A tyrosine sits between a proline and a valine in a loop of the target, a bacterial four helix bundle protein. This largely hydrophobic loop and a neighbouring, more polar turn form the site contacted by a nanobody.

Target: MERKNINRGFKKLRVWQDSVSLYVMASDIFVIFPYVLRKTASQAIDSAHSVSRNIAEGYCRRSIKEYLNLLNIALGSCGEFYSCYESFKQAGQINSEQYEKLDQLHYKVENGLISLIKSLQKKLRNGEWEETFELE

Starting nanobody: QVQLVESGGGLVQPGGRLRLSCAASGFTSNPYVMQWYRQSPGTERELVAAILKSGSTTDYGDSVKGRFTISRDNAKTTVYLEMNSLKPEDTATYYCSAWNQGRYYWGRGTQVTVSS

A model of the two together, with the target as the first chain:
Amino acid sequence: MERKNINRGFKKLRVWQDSVSLYVMASDIFVIFPYVLRKTASQAIDSAHSVSRNIAEGYCRRSIKEYLNLLNIALGSCGEFYSCYESFKQAGQINSEQYEKLDQLHYKVENGLISLIKSLQKKLRNGEWEETFELE
Amino acid sequence: QVQLVESGGGLVQPGGRLRLSCAASGFTSNPYVMQWYRQSPGTERELVAAILKSGSTTDYGDSVKGRFTISRDNAKTTVYLEMNSLKPEDTATYYCSAWNQGRYYWGRGTQVTVSS
Repeated sequence: MERKNINRGFKKLRVWQDSVSLYVMASDIFVIFPYVLRKTASQAIDSAHSVSRNIAEGYCRRSIKEYLNLLNIALGSCGEFYSCYESFKQAGQINSEQYEKLDQLHYKVENGLISLIKSLQKKLRNGEWEETFELE
Repeated sequence: QVQLVESGGGLVQPGGRLRLSCAASGFTSNPYVMQWYRQSPGTERELVAAILKSGSTTDYGDSVKGRFTISRDNAKTTVYLEMNSLKPEDTATYYCSAWNQGRYYWGRGTQVTVSS
């Protein structure tokens, strides 16, 4: 059964789709960390997940200013995640192949976020945003 | 190529002690985590103790806390397990493990038997 409404429109955003893929990749790589590093792995996975969560939340807020605010938080989570896997690489906790897979997808997500933010900032300047549900 | 070689296992009476060693070779630098696991027939492998490269961060399974001590010598790339107050339920094959660069490495194991 396919269920659609205006609030589920974030599912069509490429940046959201890519951020979910980043979360899946992070989960696959970090879930096998030794138990002594469970908290570290969990926090890193959560930071990746936070990107997609904030994109979706911002999309559903209806106010363009609130949407931009949540996307800025998502961009911050993107930076946090980069710091996590960069640190893991420097510590010898992930190998070069794992690092490159993460970094390629992360870079795509980060640039997608920046592009979306710039697009919305232009709409805000031009008054091109509808904050109420249309009737008919 | 990576090798992990355990030694120090054997037969001991309840209340006795043993010291296990695991010499690691083939790593370009010291493994980030070194660990001891154990397994009895018919059970799943369980974590006994883990130690990070720094040597100051350790973790222990609940059943061995206060009785077992893990340590490592990074100059020799070797991890140790001091086993005190041994009980029959500690009888198992003890496996050395290293985790580094996103990969696990395992030794062949050494048998510890605690019985009268």

Residues are numbered sequentially along each chain, not by an antibody scheme. All structures and outcomes here are computed, and none has been tested in the laboratory. Each variant is compared with the parent sequence, meaning the best design up to that point.

The first variant combines D59E in CDR2 with G102M in CDR3. The binder's Asp59 rests against target Tyr35 and Val36, while Gly102 forms a backbone hydrogen bond with target Gln93. Predicted binding is far weaker, and the nanobody cannot be placed reliably. Methionine may crowd the close backbone approach that glycine allows, although the two replacements cannot be separated here.

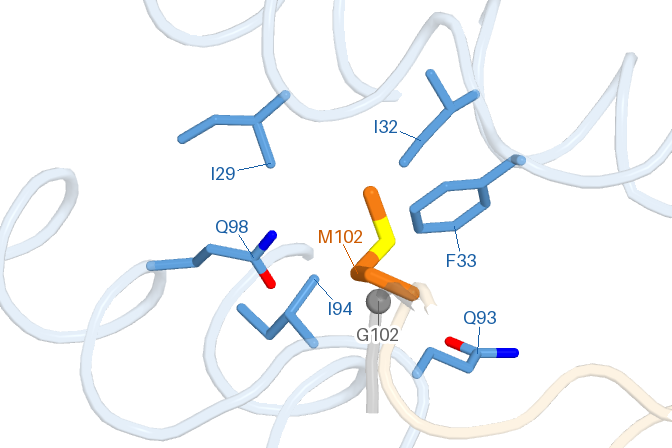
G102M near target Ile32, Phe33, Gln93 and Gln98, with the old side chain gray, the new one orange and target residues blue. In every panel, a dashed line is a polar contact in that particular model; only those that persist from model to model count as bonds in the text.

The next variant pairs D59E with V33L in CDR1, where the binder's valine touches target Pro34 and Val36. The modelled interface deteriorates. Both new residues keep the old partners, but binder Leu47 loses target Tyr35 and binder Leu52 loses target Val36. The longer side chains may hold the surfaces slightly apart.

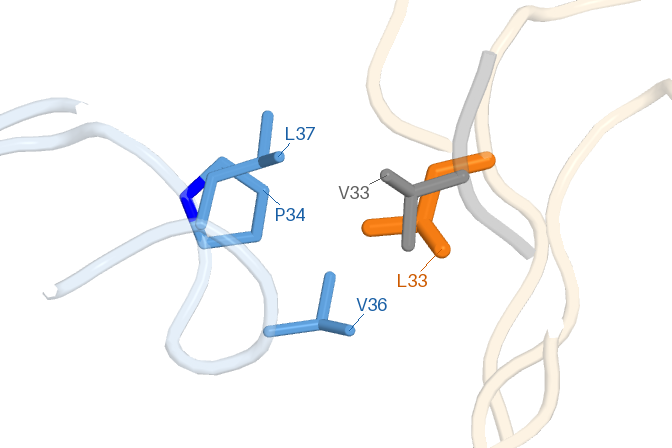
V33L beside target Pro34, Val36 and Leu37.

Y104W replaces a CDR3 tyrosine that lies against target Ile32 and Pro34 and hydrogen-bonds to the Ile32 backbone. This variant is expected to be a weaker binder, and its position on the target is uncertain. Tryptophan is bulkier and lacks the hydroxyl, so it probably cannot reproduce that combination of fit and bonding.

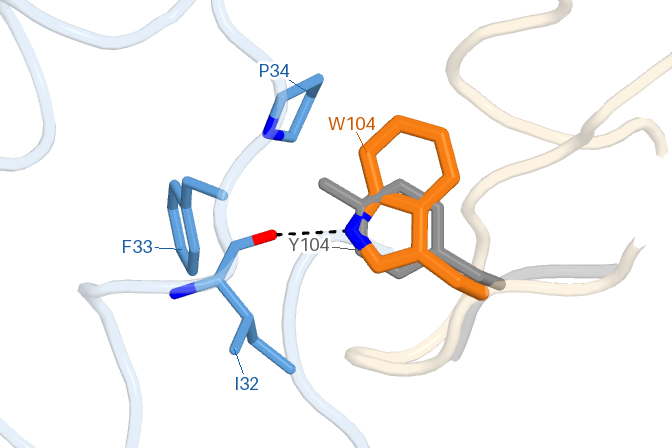
Y104W with target Ile32, Phe33 and Pro34.

In R103Q, the CDR3 arginine being replaced only grazes target Asn95. Predicted binding is essentially unchanged. Glutamine makes no lasting contact, which suggests that this side chain contributes little. The starting design remains the parent sequence.

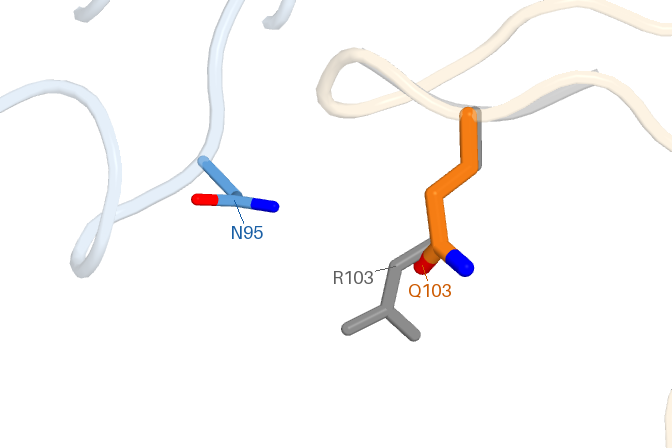
R103Q near target Asn95.

W99F changes the CDR3 tryptophan that contacts target Phe33, Pro34, Leu37 and Gln93. The replacement is predicted to strengthen binding and is carried forward. Phenylalanine gives up Leu37 but reaches target Ile32, and binder Val33 now meets Leu37. Binder Tyr32 loses its hydrogen bond to Gln93, and binder Gln101 no longer packs against target Gly92. The smaller ring plausibly settles better against the hydrophobic loop, outweighing those losses.

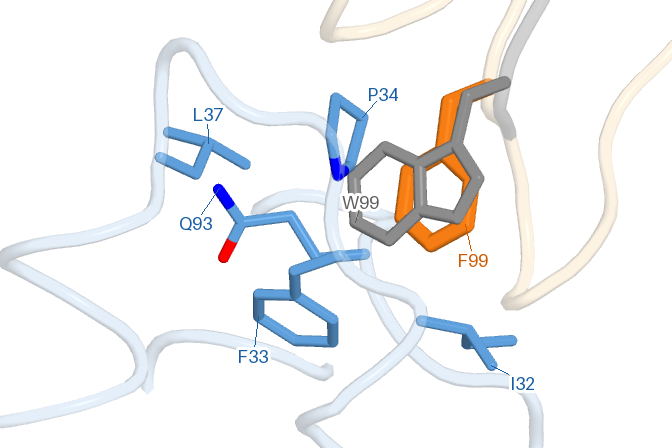
W99F among target Ile32, Phe33, Pro34, Leu37 and Gln93.

Next comes Q101I in CDR3. The binder's glutamine lies against target Asn95, and its backbone hydrogen-bonds to both Asn95 and the backbone of target Gly92. The modelled interface deteriorates sharply. Isoleucine keeps the Gly92 bond and still touches Asn95, but the bond to Asn95 disappears. Binder Tyr32 regains its bond to Gln93, while Val33 and Phe99 lose target Leu37 and Ile32, respectively. Branching at the beta carbon, right beside the main chain, may distort the loop.

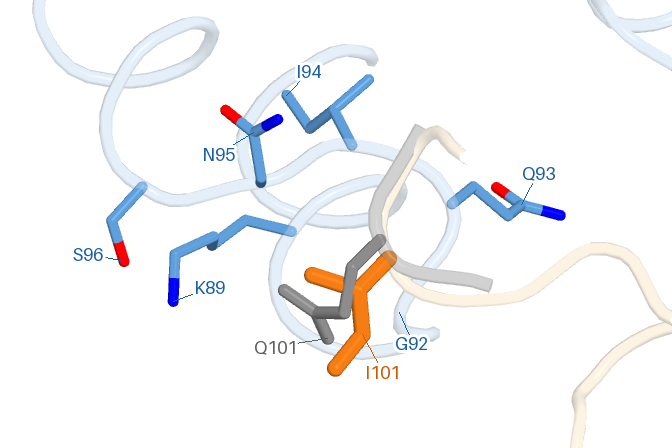
Q101I beside target Gly92, Gln93, Ile94 and Asn95.

F99I removes the binder's ring from its place against target Ile32, Phe33, Pro34 and Gln93. The result is expected to be a much weaker binder, with no dependable placement on the target. Hydrophobicity alone seems insufficient, probably because isoleucine cannot supply a broad, flat face.

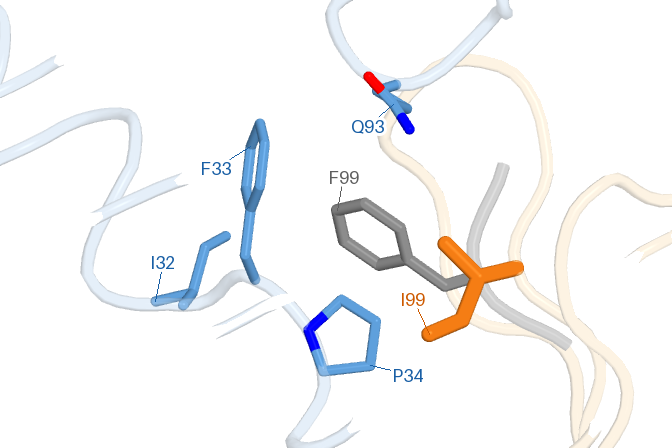
F99I with target Ile32, Phe33, Pro34 and Gln93.

Q101L returns to the binder glutamine that pairs with target Gly92 and Asn95. Predicted binding stays about level, and the parent sequence keeps glutamine. Leucine preserves the backbone hydrogen bonds and touches both target residues. The side-chain amide therefore looks dispensable. Leucine branches one carbon farther out than isoleucine, which may explain why these isomers fare so differently.

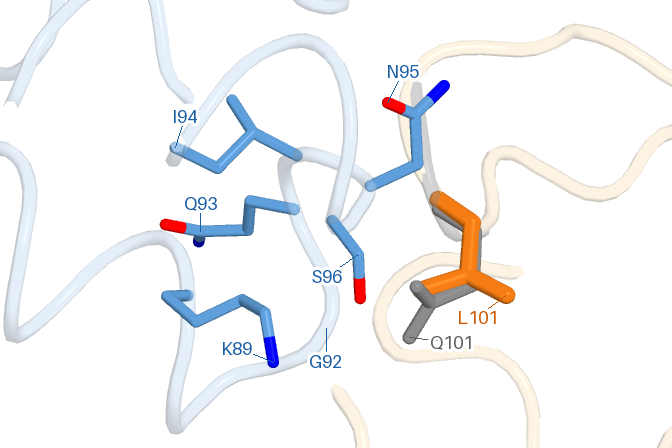
Q101L beside target Gly92, Gln93, Ile94 and Asn95.

A50K and L52F arrive together in CDR2. In the parent sequence, Ala50 touches target Val36, and Leu52 touches both Val36 and Leu37. The pair is predicted to weaken binding greatly, and no convincing complex emerges. A lysine charge beside hydrophobic residues could be costly, as could the bulkier ring, and this variant cannot distinguish them.

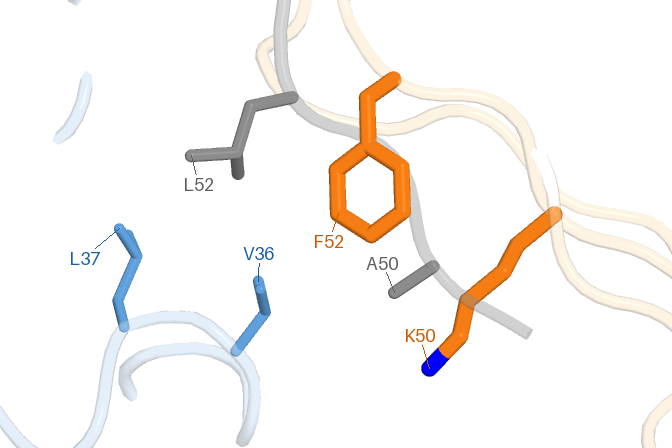
A50K and L52F near target Val36 and Leu37.

Another CDR2 variant joins A50E with D59F. Both original residues contact target Val36, and Asp59 by now also forms a salt bridge with target Arg38. The modelled interface improves, and both replacements enter the parent sequence. Glu50 lies against target Pro34 and Tyr35 and hydrogen-bonds to the backbone of Tyr35 and Val36, while Phe59 gives up the salt bridge and meets Tyr35. Elsewhere on the binder, Thr57 reaches Val36 and Tyr32 bonds to Gln93 again, although Val33 and Leu52 lose Leu37. Even a hydrophobic loop has backbone NH groups, which a carboxylate suits well. That bonding, the aromatic contact or both could account for the gain.

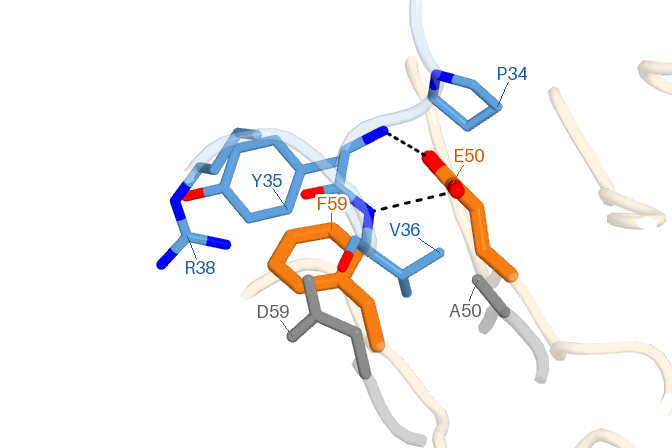
A50E and D59F with target Pro34, Tyr35, Val36 and Arg38.

L52G and F99L alter the CDR2 leucine touching target Val36 and the CDR3 ring now touching target Phe33, Pro34 and Gln93. Predicted binding is much weaker, and the binding arrangement becomes uncertain. Both replacements remove hydrophobic surface. The result agrees with a need for a ring at position 99, but losing Leu52 could also be responsible.

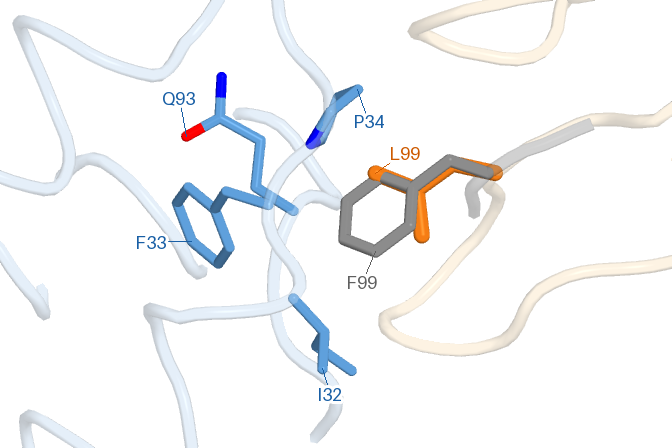
F99L with target Ile32, Phe33, Pro34 and Gln93.

G102S adds a small side chain where the binder's backbone pairs with that of target Gln93. This variant is expected to be a far weaker binder. Serine keeps the pairing and adds a hydrogen bond to target Gln98. Binder Gln101 gains packing against Gly92 but loses its backbone bond to Asn95, and Phe99 loses Gln93. Together with the methionine variant, this suggests that CDR3 needs glycine's small size or flexibility here. A new hydrogen bond can cost more than it returns.

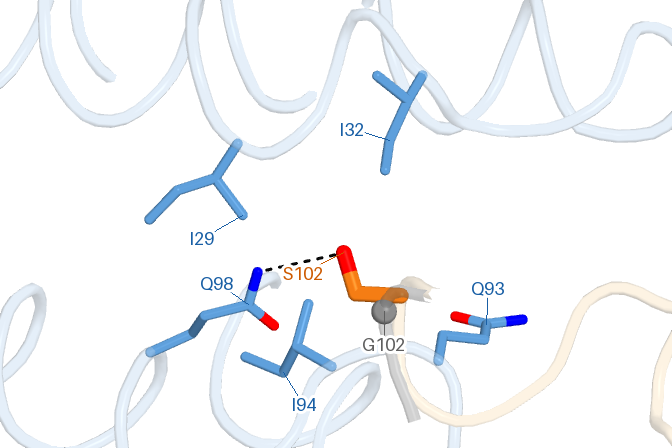
G102S near target Ile32, Gln93, Ile94 and Gln98.

Y32T replaces the CDR1 tyrosine that touches target Leu37, Ala91 and Gln93 and hydrogen-bonds to Gln93. Predicted binding is stronger, so threonine joins the parent sequence. It still touches Gln93, gives up Leu37, and hydrogen-bonds to the backbone of target Ala91 and Gly92. A short hydroxyl-bearing side chain seems well matched to the carbonyls exposed where a helix ends.

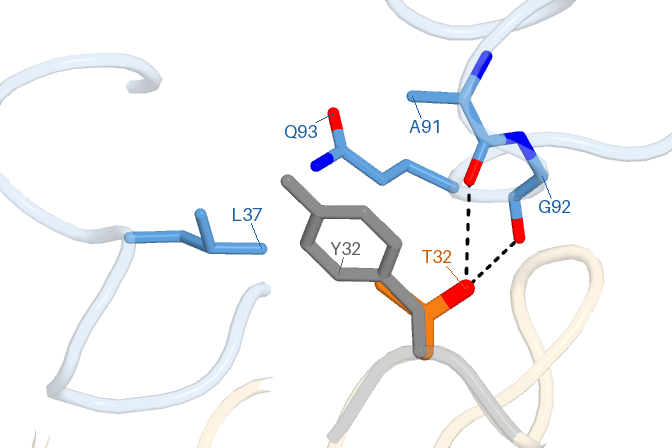
Y32T beside target Leu37, Ala91, Gly92 and Gln93.

The following variant combines T32Y with Q101N, changing the threonine bonded to target Ala91 and Gly92 and the glutamine lying against target Asn95. The modelled interface deteriorates. Tyrosine recovers Leu37 and its bond to Gln93 but lacks threonine's bonds to the target backbone. Asparagine retains the main-chain bonds but no longer packs against Asn95. Undoing Y32T could explain the decline, so the effect of Q101N remains unclear.

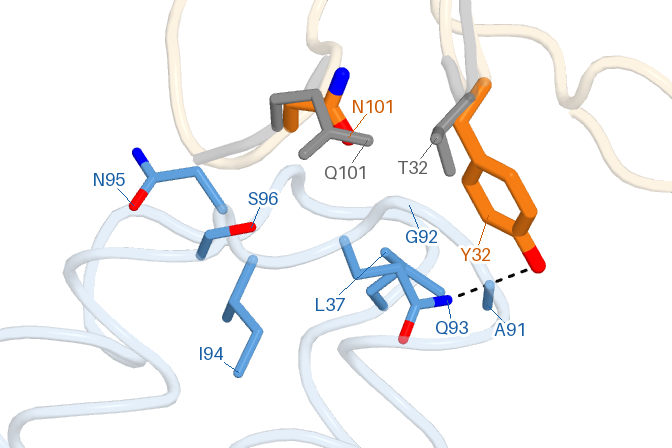
T32Y and Q101N with target Leu37, Ala91, Gly92, Gln93 and Asn95.

E50L exchanges the CDR2 glutamate that touches target Pro34 and Tyr35 and bonds to the backbone of Tyr35 and Val36. The replacement is predicted to weaken binding markedly. Leucine touches only Val36 and cannot form those bonds. Binder Val33 and Thr57 also lose Val36, and Thr32 loses its packing against Gln93. Glutamate probably anchors the target loop in a way that alanine, lysine and leucine cannot.

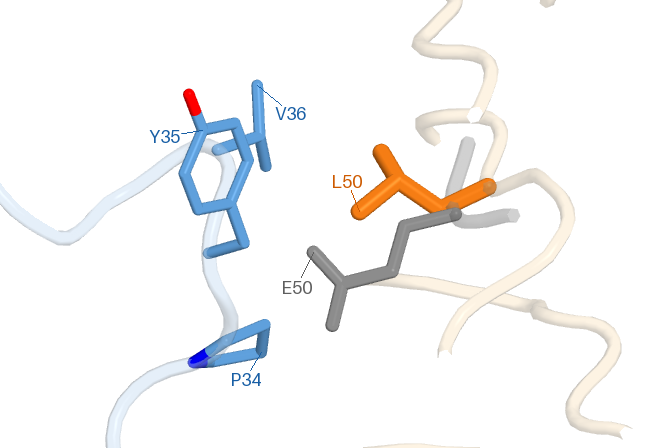
E50L with target Pro34, Tyr35 and Val36.

The best design overall carries Y32T, A50E, D59F and W99F. Its interface is modelled with confidence, and its predicted binding is far stronger than that of the starting nanobody.

Final nanobody: QVQLVESGGGLVQPGGRLRLSCAASGFTSNPTVMQWYRQSPGTERELVAEILKSGSTTFYGDSVKGRFTISRDNAKTTVYLEMNSLKPEDTATYYCSAFNQGRYYWGRGTQVTVSS

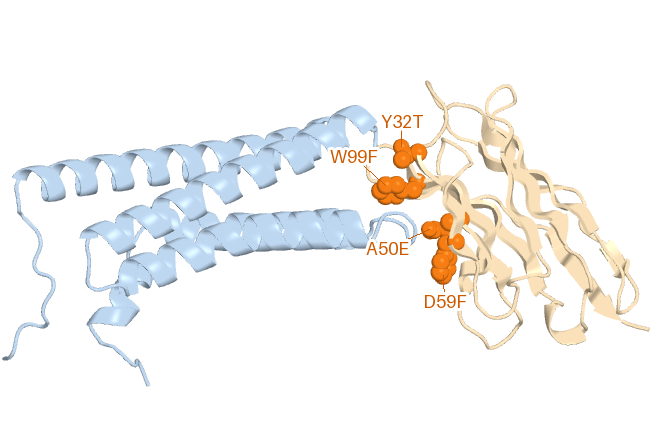
The whole final complex, with the target pale blue, the binder pale orange and side chains that differ from the start shown as orange spheres.

The predictions favor a binder that combines snug hydrophobic contact with hydrogen bonds to the target's backbone. Along the target loop from Ile32 to Val36, they favor glutamate at binder position 50 for the backbone, phenylalanine at 99 against Ile32, Phe33 and Pro34, and tyrosine at 104 to pack and bond at Ile32. Binder Val33, Leu47, Thr57 and Phe59 cover Pro34, Tyr35 and Val36, although the separate value of each is untested.

Along the target stretch from Ala91 to Asn95, the predictions favor threonine at binder position 32, glycine at 102, and glutamine or leucine at 101 with its backbone bonds intact. Position 103 appears more forgiving. They disfavor leucine at 50, an aliphatic residue at 99, isoleucine at 101, even a small side chain at 102, and tryptophan at either 99 or 104.